# Mutating a Nanobody Against a Bacteroides DUF1810 Protein

The target is a DUF1810 family protein from Bacteroides.

Target sequence: MKNYKQEVERFRKAQEKDWETVREELVDGHKYGHWIWYIFPQLKGFGYSYMSEYYGIDGREEALAYYADDYLRDHLIEATSLVLNHKDKDIREIMGSDIDALKLKSSMTLFWEVTRNPLFKEVLDSFYGGVMDMKTKGYL

Starting nanobody, numbered sequentially along the chain: QVQLQESGGGLVQAGGSLRLSCVASGRTSSLFPMVWFRQAPGKERKFVAAIFHGNENYAESVKGRFTISRDNAKNTVHLQMNSLKPEDTAVYYCHSEDDSLDAQYWGKGTQVTVSS

Folding the sequences together gives this model.
């Protein structure tokens, strides 16, 4: 187990370089770039890739540390709100693929379970019929 | 539909340097991270270094000695390995991903042998 306050710095580094582009794409309503892992993080251990492992959240404690960081929290909230501005679109269209739509579902499940901020639940309700990622739920 | 080919391995004395290259061909515009892994005999494959949009990451055992870099014009990634140690002896693999297809790509590897 590590100092999660320090560990979440990997997310800040990525966002400091990419946030402007991410925001522009989300305002437009379509993801083009490769940024899902560090904008909408999911739990570690569910992916088979370098990116999924490197940016995987190490359980409830790291998710709480992520959300406690003002920079990361404010960006997660803003990115989530921007997705909600496109309720007229299929989430797979917004996220650019079926796979990234599933990753968003996992991320929204994680942060709803950890924070109880209704914003994340609203994404699940609006785009996923209220269905959560049960692997994420079961792991927490 | 994507192929990765490593080169630049060989035999080198401890303290020496090598520069590995990985050339990507095929549908490379969908590849995002370029990653080096290595596998010593009888051991599991381990992460070495990664480069992706604005970020470079290194395993602790190679920080300060290895540098990853990317030449987008040539679809090539390099691993500059300095101050080599016998513990760096391994087959070095180039790896990349296309997350929209849930696809992973691996090269065939290049042998690096560091003699004492």
């Amino acid at each position: 187990m590590k100092n999660y306050k320090q560990e979440v710095e990997r997310f800040r580094k990525a966002q400091e370089k990419d946030w402007e582009t991410v925001r522009e794409e989300l305002v437009d309503g379509h993801k083009y770039g490769h940024w899902i892992w560090y904008i909408f993080p999911q739990l570690k251990g569910f992916g088979y890739s370098y990116m999924s492992e490197y940016y995987g959240i190490d359980g409830r404690e790291e998710a709480l540390a992520y959300y406690a960081d003002d920079y990361l929290r404010d960006h997660l909230i803003e990115a989530t709100s921007l997705v909600l501005n496109h309720k007229d679109k299929d989430i797979r269209e917004i996220m650019g693929s079926d796979i990234d739509a599933l990753k968003l579902k996992s991320s929204m499940t994680l942060f709803w379970e950890v924070t109880r901020n209704p914003l994340f639940k609203e994404v699940l309700d609006s785009f996923y019929g209220g269905v959560m990622d049960m692997k994420t739920k079961g792991y927490l | 539909q994507v192929q990765l080919q490593e080169s630049g391995g060989g035999l080198v004395q401890a303290g020496g340097s090598l520069r590995l290259s990985c050339v990507a061909s095929g549908r490379t515009s969908s590849l995002f991270p370029m990653v080096w892994f290595r596998q010593a005999p009888g051991k599991e494959r381990k992460f070495v270094a990664a480069i992706f949009h604005g970020n470079e990451n290194y395993a602790e055992s190679v920080k300060g000695r290895f540098t990853i870099s990317r030449d987008n014009a040539k679809n090539t990634v390099h691993l500059q390995m300095n101050s080599l140690k016998p513990e760096d002896t391994a087959v070095y693999y180039c790896h990349s991903e296309d997350d929209s297809l849930d696809a992973q790509y691996w090269g065939k590897g290049t042998q690096v042998t560091v003699s004492s």

All structures and binding changes described here are computed, and none is measured in the laboratory.

## 1. F32M/S100R/D102Y

The predicted effect of F32M/S100R/D102Y, judged against the starting nanobody, is weaker binding. Originally, Phe32 in CDR1 rests against the target's His34, Trp37 and Met51. In CDR3, Ser100 grazes target Ser97 and Ile99, and Asp102 lies against Ile99. The variant cannot be placed reliably, so its contacts are unknown and no single mutation can be blamed.

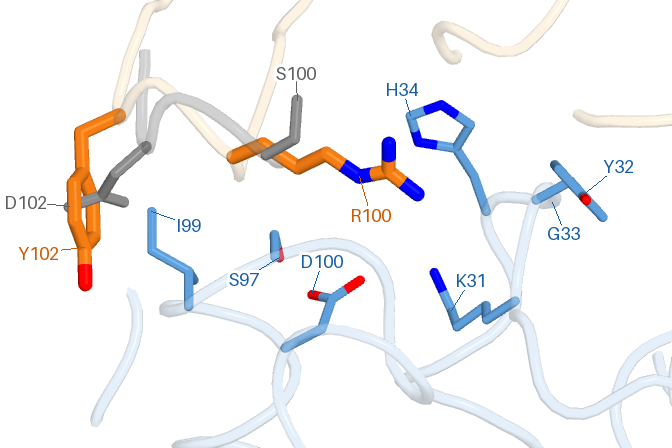
S100R and D102Y near target Lys31, His34 and Ile99, with old side chains gray, new ones orange and target residues blue. These views use one predicted model apiece and draw its polar contacts as dashes; the text counts only contacts that most of the models share.

## 2. P33M/H53K/Q104S

With P33M/H53K/Q104S, modelled binding worsens. The mutations replace Pro33 in CDR1, which touches target Met51; His53 in CDR2, which hydrogen-bonds to target Asp18; and Gln104 in CDR3, which skims target Tyr48 and Ser49. Lysine could in principle pair with Asp18, but no dependable binding geometry emerges.

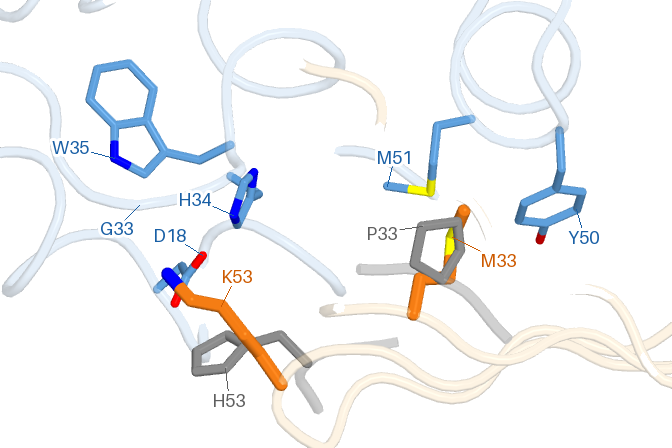
H53K and P33M with target Asp18, Tyr50 and Met51.

## 3. P33I/H53R/N57F

Predicted affinity after P33I/H53R/N57F is reduced. Besides altering binder positions 33 and 53, this variant removes Asn57 in CDR2, whose amide hydrogen-bonds to target Tyr50 and Tyr54. A phenylalanine side chain cannot make those bonds, although the uncertain placement leaves the cause open.

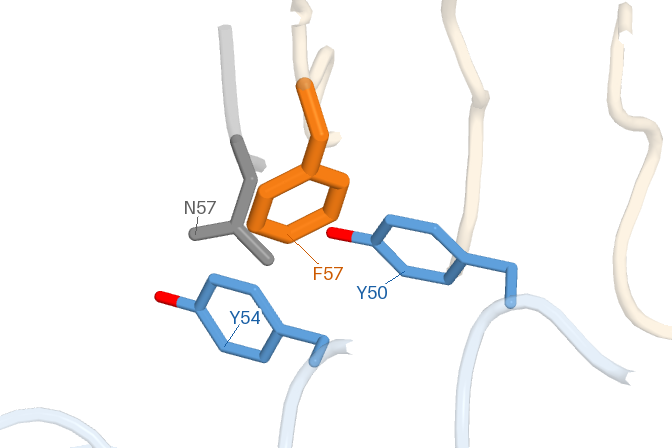
N57F with target Tyr50 and Tyr54.

## 4. N55L

The effect of N55L on computed binding is a large improvement. Asn55 in CDR2 only brushes target Lys13 and Ala14, whereas leucine settles against both and against Lys17. Alanine's methyl group and the lysines' hydrocarbon stems probably offer a nonpolar patch that suits leucine. Binder His53 also gains a hydrogen bond to target Tyr38. This variant becomes the working design.

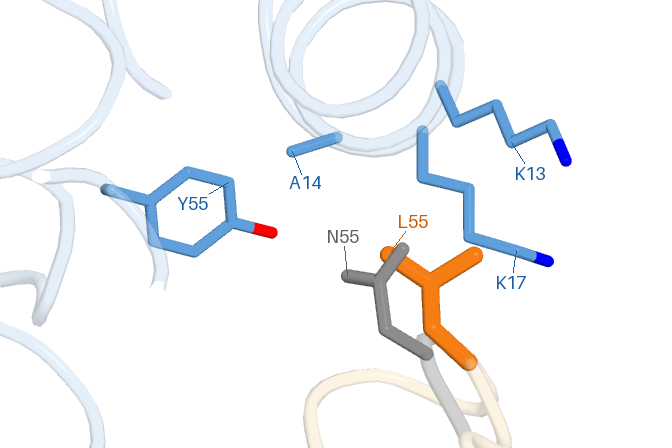
N55L with target Lys13, Ala14 and Lys17.

## 5. P33V

When P33V is added, predicted binding improves greatly. Proline contacts target Met51, while valine reaches Tyr50 as well, suggesting that its compact branch fills the space more fully. The bond from binder His53 to target Tyr38 disappears, so it seems dispensable. Val33 joins Leu55 in the working design.

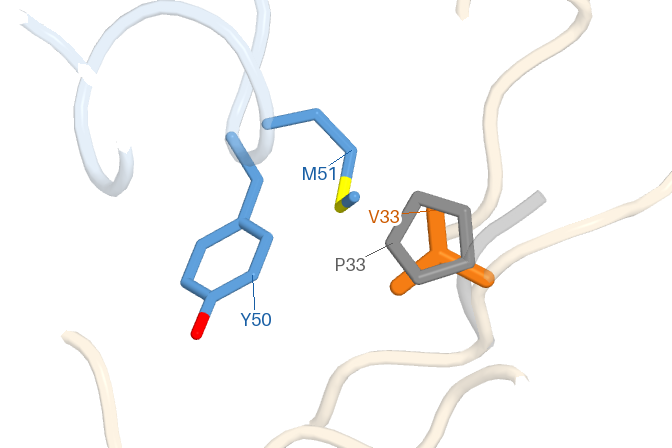
P33V with target Tyr50 and Met51.

## 6. S100R

Expected affinity after S100R is essentially unchanged. Serine has only a glancing contact with target Ile99. Arginine leans on target His34 and hydrogen-bonds to the Tyr32 backbone, but brings its positive charge near Lys31. Attraction and repulsion may cancel, and the working design keeps serine.

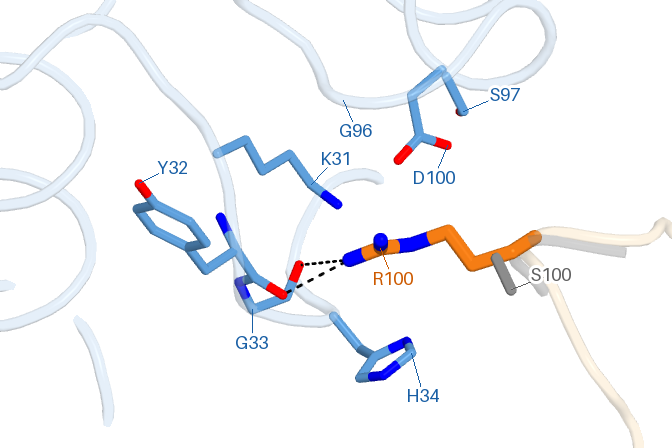
S100R with target Lys31, Tyr32 and His34.

## 7. F52Y

The modelled effect of F52Y, judged against the working design, is neutral. Phe52 in CDR2 nestles among target Tyr50, Met51 and Tyr55. Tyrosine still meets Met51 and Tyr55 and adds a hydrogen bond to the latter, but leaves Tyr50. The exchange appears even, and Phe52 stays.

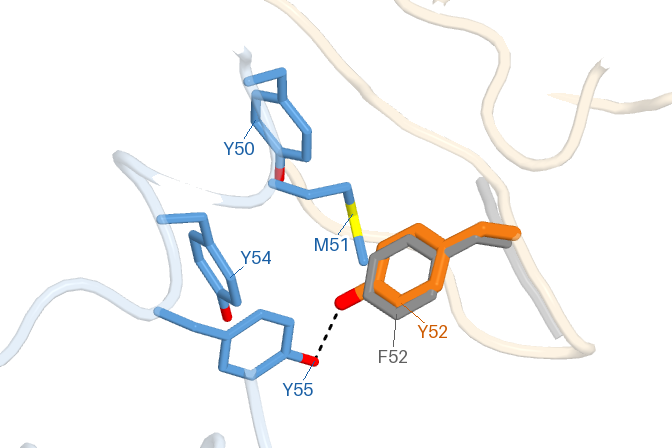
F52Y with target Tyr50, Met51 and Tyr55.

## 8. F52P

With F52P, predicted binding worsens sharply. Proline retains target Tyr50 and Met51 but no longer reaches Tyr55, and neighboring binder His53 shifts its packing from target Asp18 to Ala14 and Tyr38. Since tyrosine is tolerated here, the likely costs are the missing aromatic ring and proline's constraint on the backbone. The mutation is dropped.

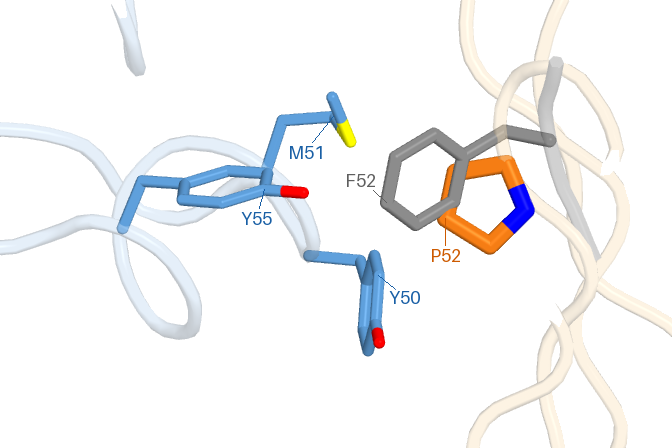
F52P with target Tyr50, Met51 and Tyr55.

## 9. H53E/N57K/D99E

Computed affinity after H53E/N57K/D99E is greatly reduced. In the working design, His53 hydrogen-bonds to target Asp18, Asn57 to target Tyr50, and Asp99 in CDR3 to target His34. Glutamate at 53 might repel Asp18, but the model finds no trustworthy arrangement in which to check this. The variant is set aside.

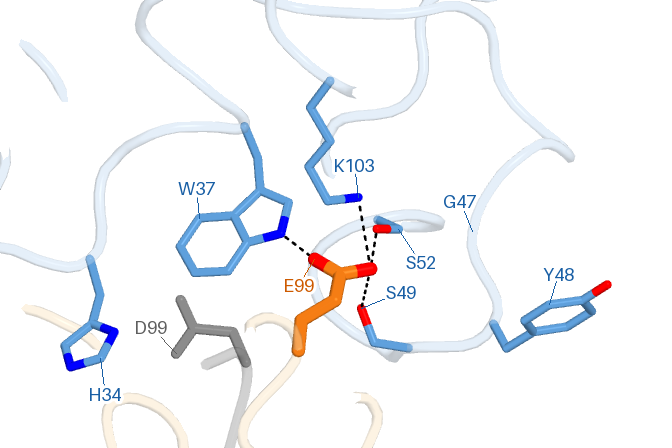
D99E with target His34, Trp37 and Ser49.

## 10. L55N/S100Y/Q104D

The predicted effect of L55N/S100Y/Q104D on binding is a large reduction. Restoring Asn55 gives up target Lys13 and Ala14, leaving Lys17. Binder Tyr100 gains contact with target His34, while binder Asp104 skims Tyr48 and no longer Ser49. New hydrogen bonds from the CDR2 backbone to target Lys13 and Lys17 do not compensate. Variant 4 makes the loss of leucine the leading suspect, though the other mutations may contribute. None is kept.

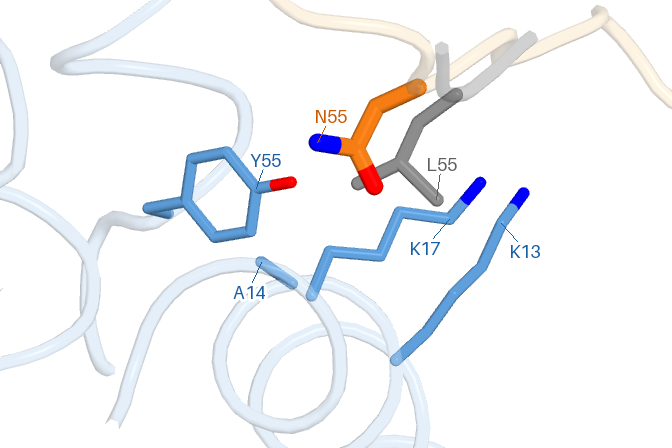
L55N with target Lys13, Ala14 and Lys17.

## 11. D102G

With D102G, modelled binding holds. Aspartate lies against target Ile99, which glycine scarcely reaches. A charged side chain beside a hydrocarbon one probably contributes little. The working design retains Asp102.

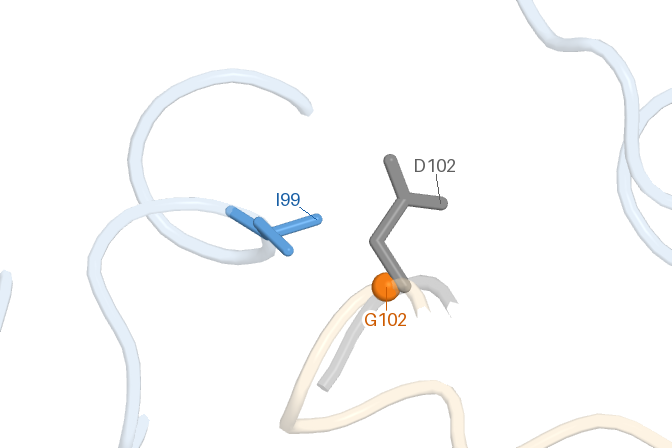
D102G with target Ile99.

## 12. D99K

Predicted affinity after D99K is much reduced. Binder Asp99 hydrogen-bonds to target His34 and rests against His34 and Trp37, despite sitting near the like charge of target Asp100. Lysine removes that repulsion but loses the hydrogen bond and Trp37. Elsewhere, binder Glu97 gains a bond to the target's Met51 backbone, and binder Asp102 leaves target Ile99 for a salt bridge with Lys103. Local fit seems to outweigh charge matching, and Asp99 stays.

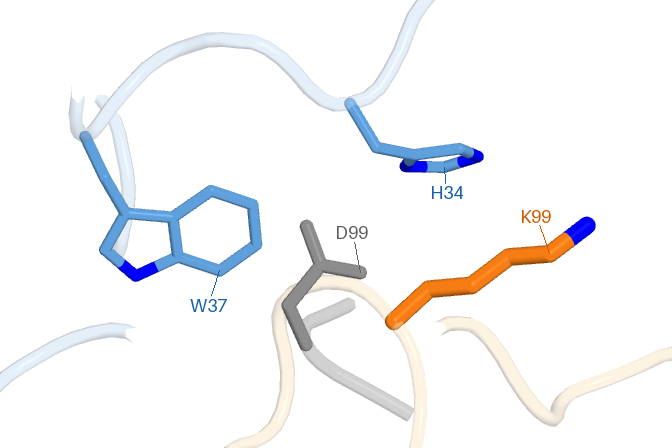
D99K with target His34 and Trp37.

## 13. L55Q

The computed effect of L55Q on binding is a reduction. Glutamine hydrogen-bonds to the target's Tyr55 but abandons leucine's contacts with Lys13, Ala14 and Lys17. As with asparagine, a polar amide appears to be a poor substitute for nonpolar packing here. Leucine is retained.

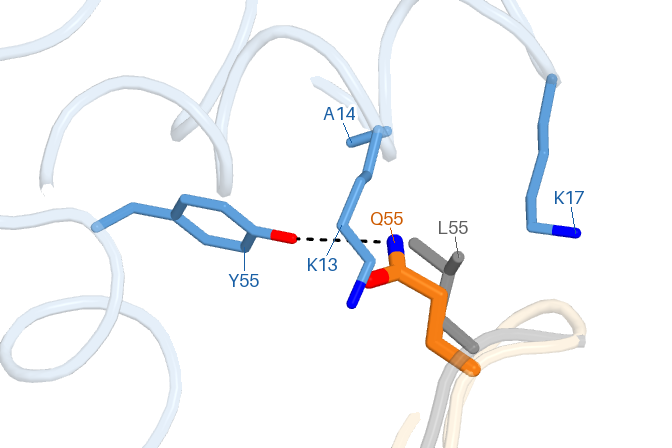
L55Q with target Lys13, Ala14, Lys17 and Tyr55.

## 14. E97D/S100R/L101T

With E97D/S100R/L101T, all in CDR3, predicted binding improves. Glu97 contacts target Ser49 and Tyr50 and hydrogen-bonds to the Tyr50 backbone, whereas the shorter aspartate merely grazes Ser49. Arg100 again bonds to the target's Tyr32 backbone near Lys31. Thr101, like the leucine it replaces, only brushes target Ile99. These contacts do not readily explain the gain, and S100R alone is neutral, so credit belongs to the combination. All three mutations enter the working design.

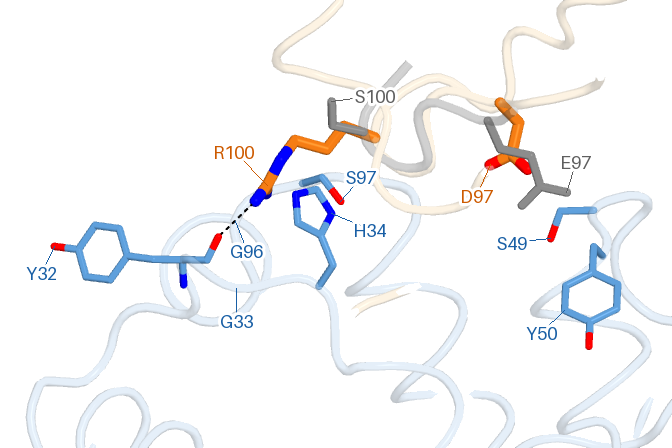
S100R and E97D with target Tyr32, Ser49 and Tyr50.

## 15. F32V/N57M/D102Y

Modelled affinity after F32V/N57M/D102Y is greatly reduced. Val32 keeps target His34 but loses Trp37 and Met51. Met57 lies against target Tyr50 and Tyr54 without asparagine's hydrogen bonds, and Tyr102 adds target Tyr48 to its Ile99 contact. Binder Phe52 moves from target Tyr50 and Tyr55 toward His34, Trp37 and Tyr38, perhaps into space vacated by Phe32, while binder His53 loses target Lys17. The individual costs cannot be separated, and the variant is discarded.

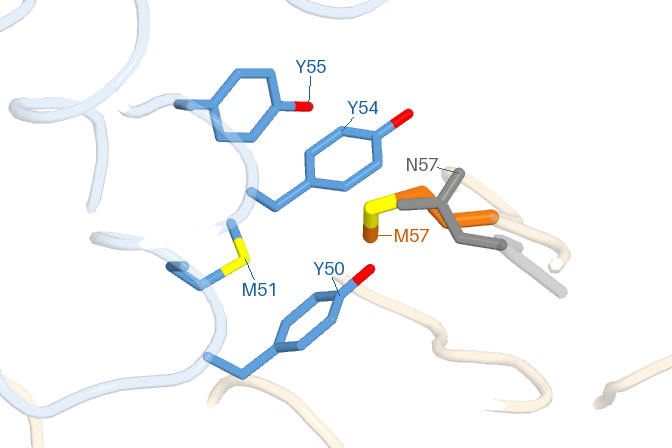
N57M with target Tyr50 and Tyr54.

## 16. D99E

The predicted effect of D99E, judged against the working design, is weaker binding. Glutamate preserves aspartate's contacts with target His34 and Trp37, including the hydrogen bond, and remains near target Asp100. It even adds a salt bridge to target Lys31, while binder Asp97 moves closer to target Ser49. The contacts do not explain the decline, though a longer, more flexible side chain may be costlier to hold in place. Asp99 is kept.

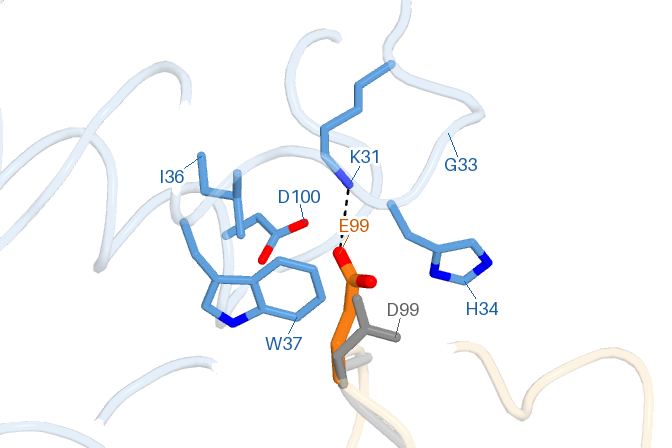
D99E with target Lys31, His34, Trp37 and Asp100.

## What the Target Asks of a Binder

The best design overall is variant 14, carrying P33V/N55L/E97D/S100R/L101T. Its interface is modelled with confidence, and its predicted binding is far better than that of the starting nanobody.

Final sequence: QVQLQESGGGLVQAGGSLRLSCVASGRTSSLFVMVWFRQAPGKERKFVAAIFHGLENYAESVKGRFTISRDNAKNTVHLQMNSLKPEDTAVYYCHSDDDRTDAQYWGKGTQVTVSS

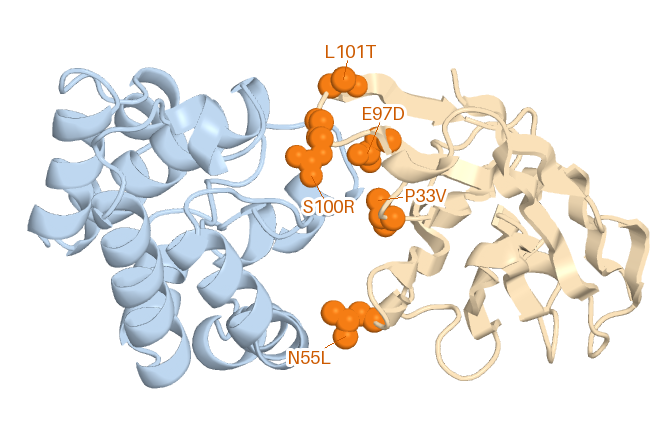
The final complex, with the target pale blue, the binder pale orange and side chains that differ from the start shown as orange spheres.

The predictions favor a nonpolar core around target Tyr50 and Met51. Binder Val33 and Phe52 meet both, while Val35, Phe47 and Ala50, never varied, also surround Tyr50. Binder Phe32 bridges target His34, Trp37 and Met51. The clearest preferences are valine over proline at binder position 33, an aromatic ring at 52, and leucine at 55 against target Ala14 and Lys17.

Around this core, the favored design keeps hydrogen bonds from binder His53 to target Asp18, Asn57 to target Tyr50 and Tyr54, and Asp99 to target His34. Binder Phe32, His53 and Asn57 are replaced only in combinations, all unfavorable, so their individual importance is uncertain. Binder Asp97, Arg100 and Thr101 are favored as a set, and position 102 tolerates glycine.

The predictions argue against proline at binder position 52, polar amides at 55, and lysine or glutamate at 99. They also caution against choosing a mutation for an extra hydrogen bond or salt bridge alone, since F52Y, L55Q and D99E each add one without improving computed binding.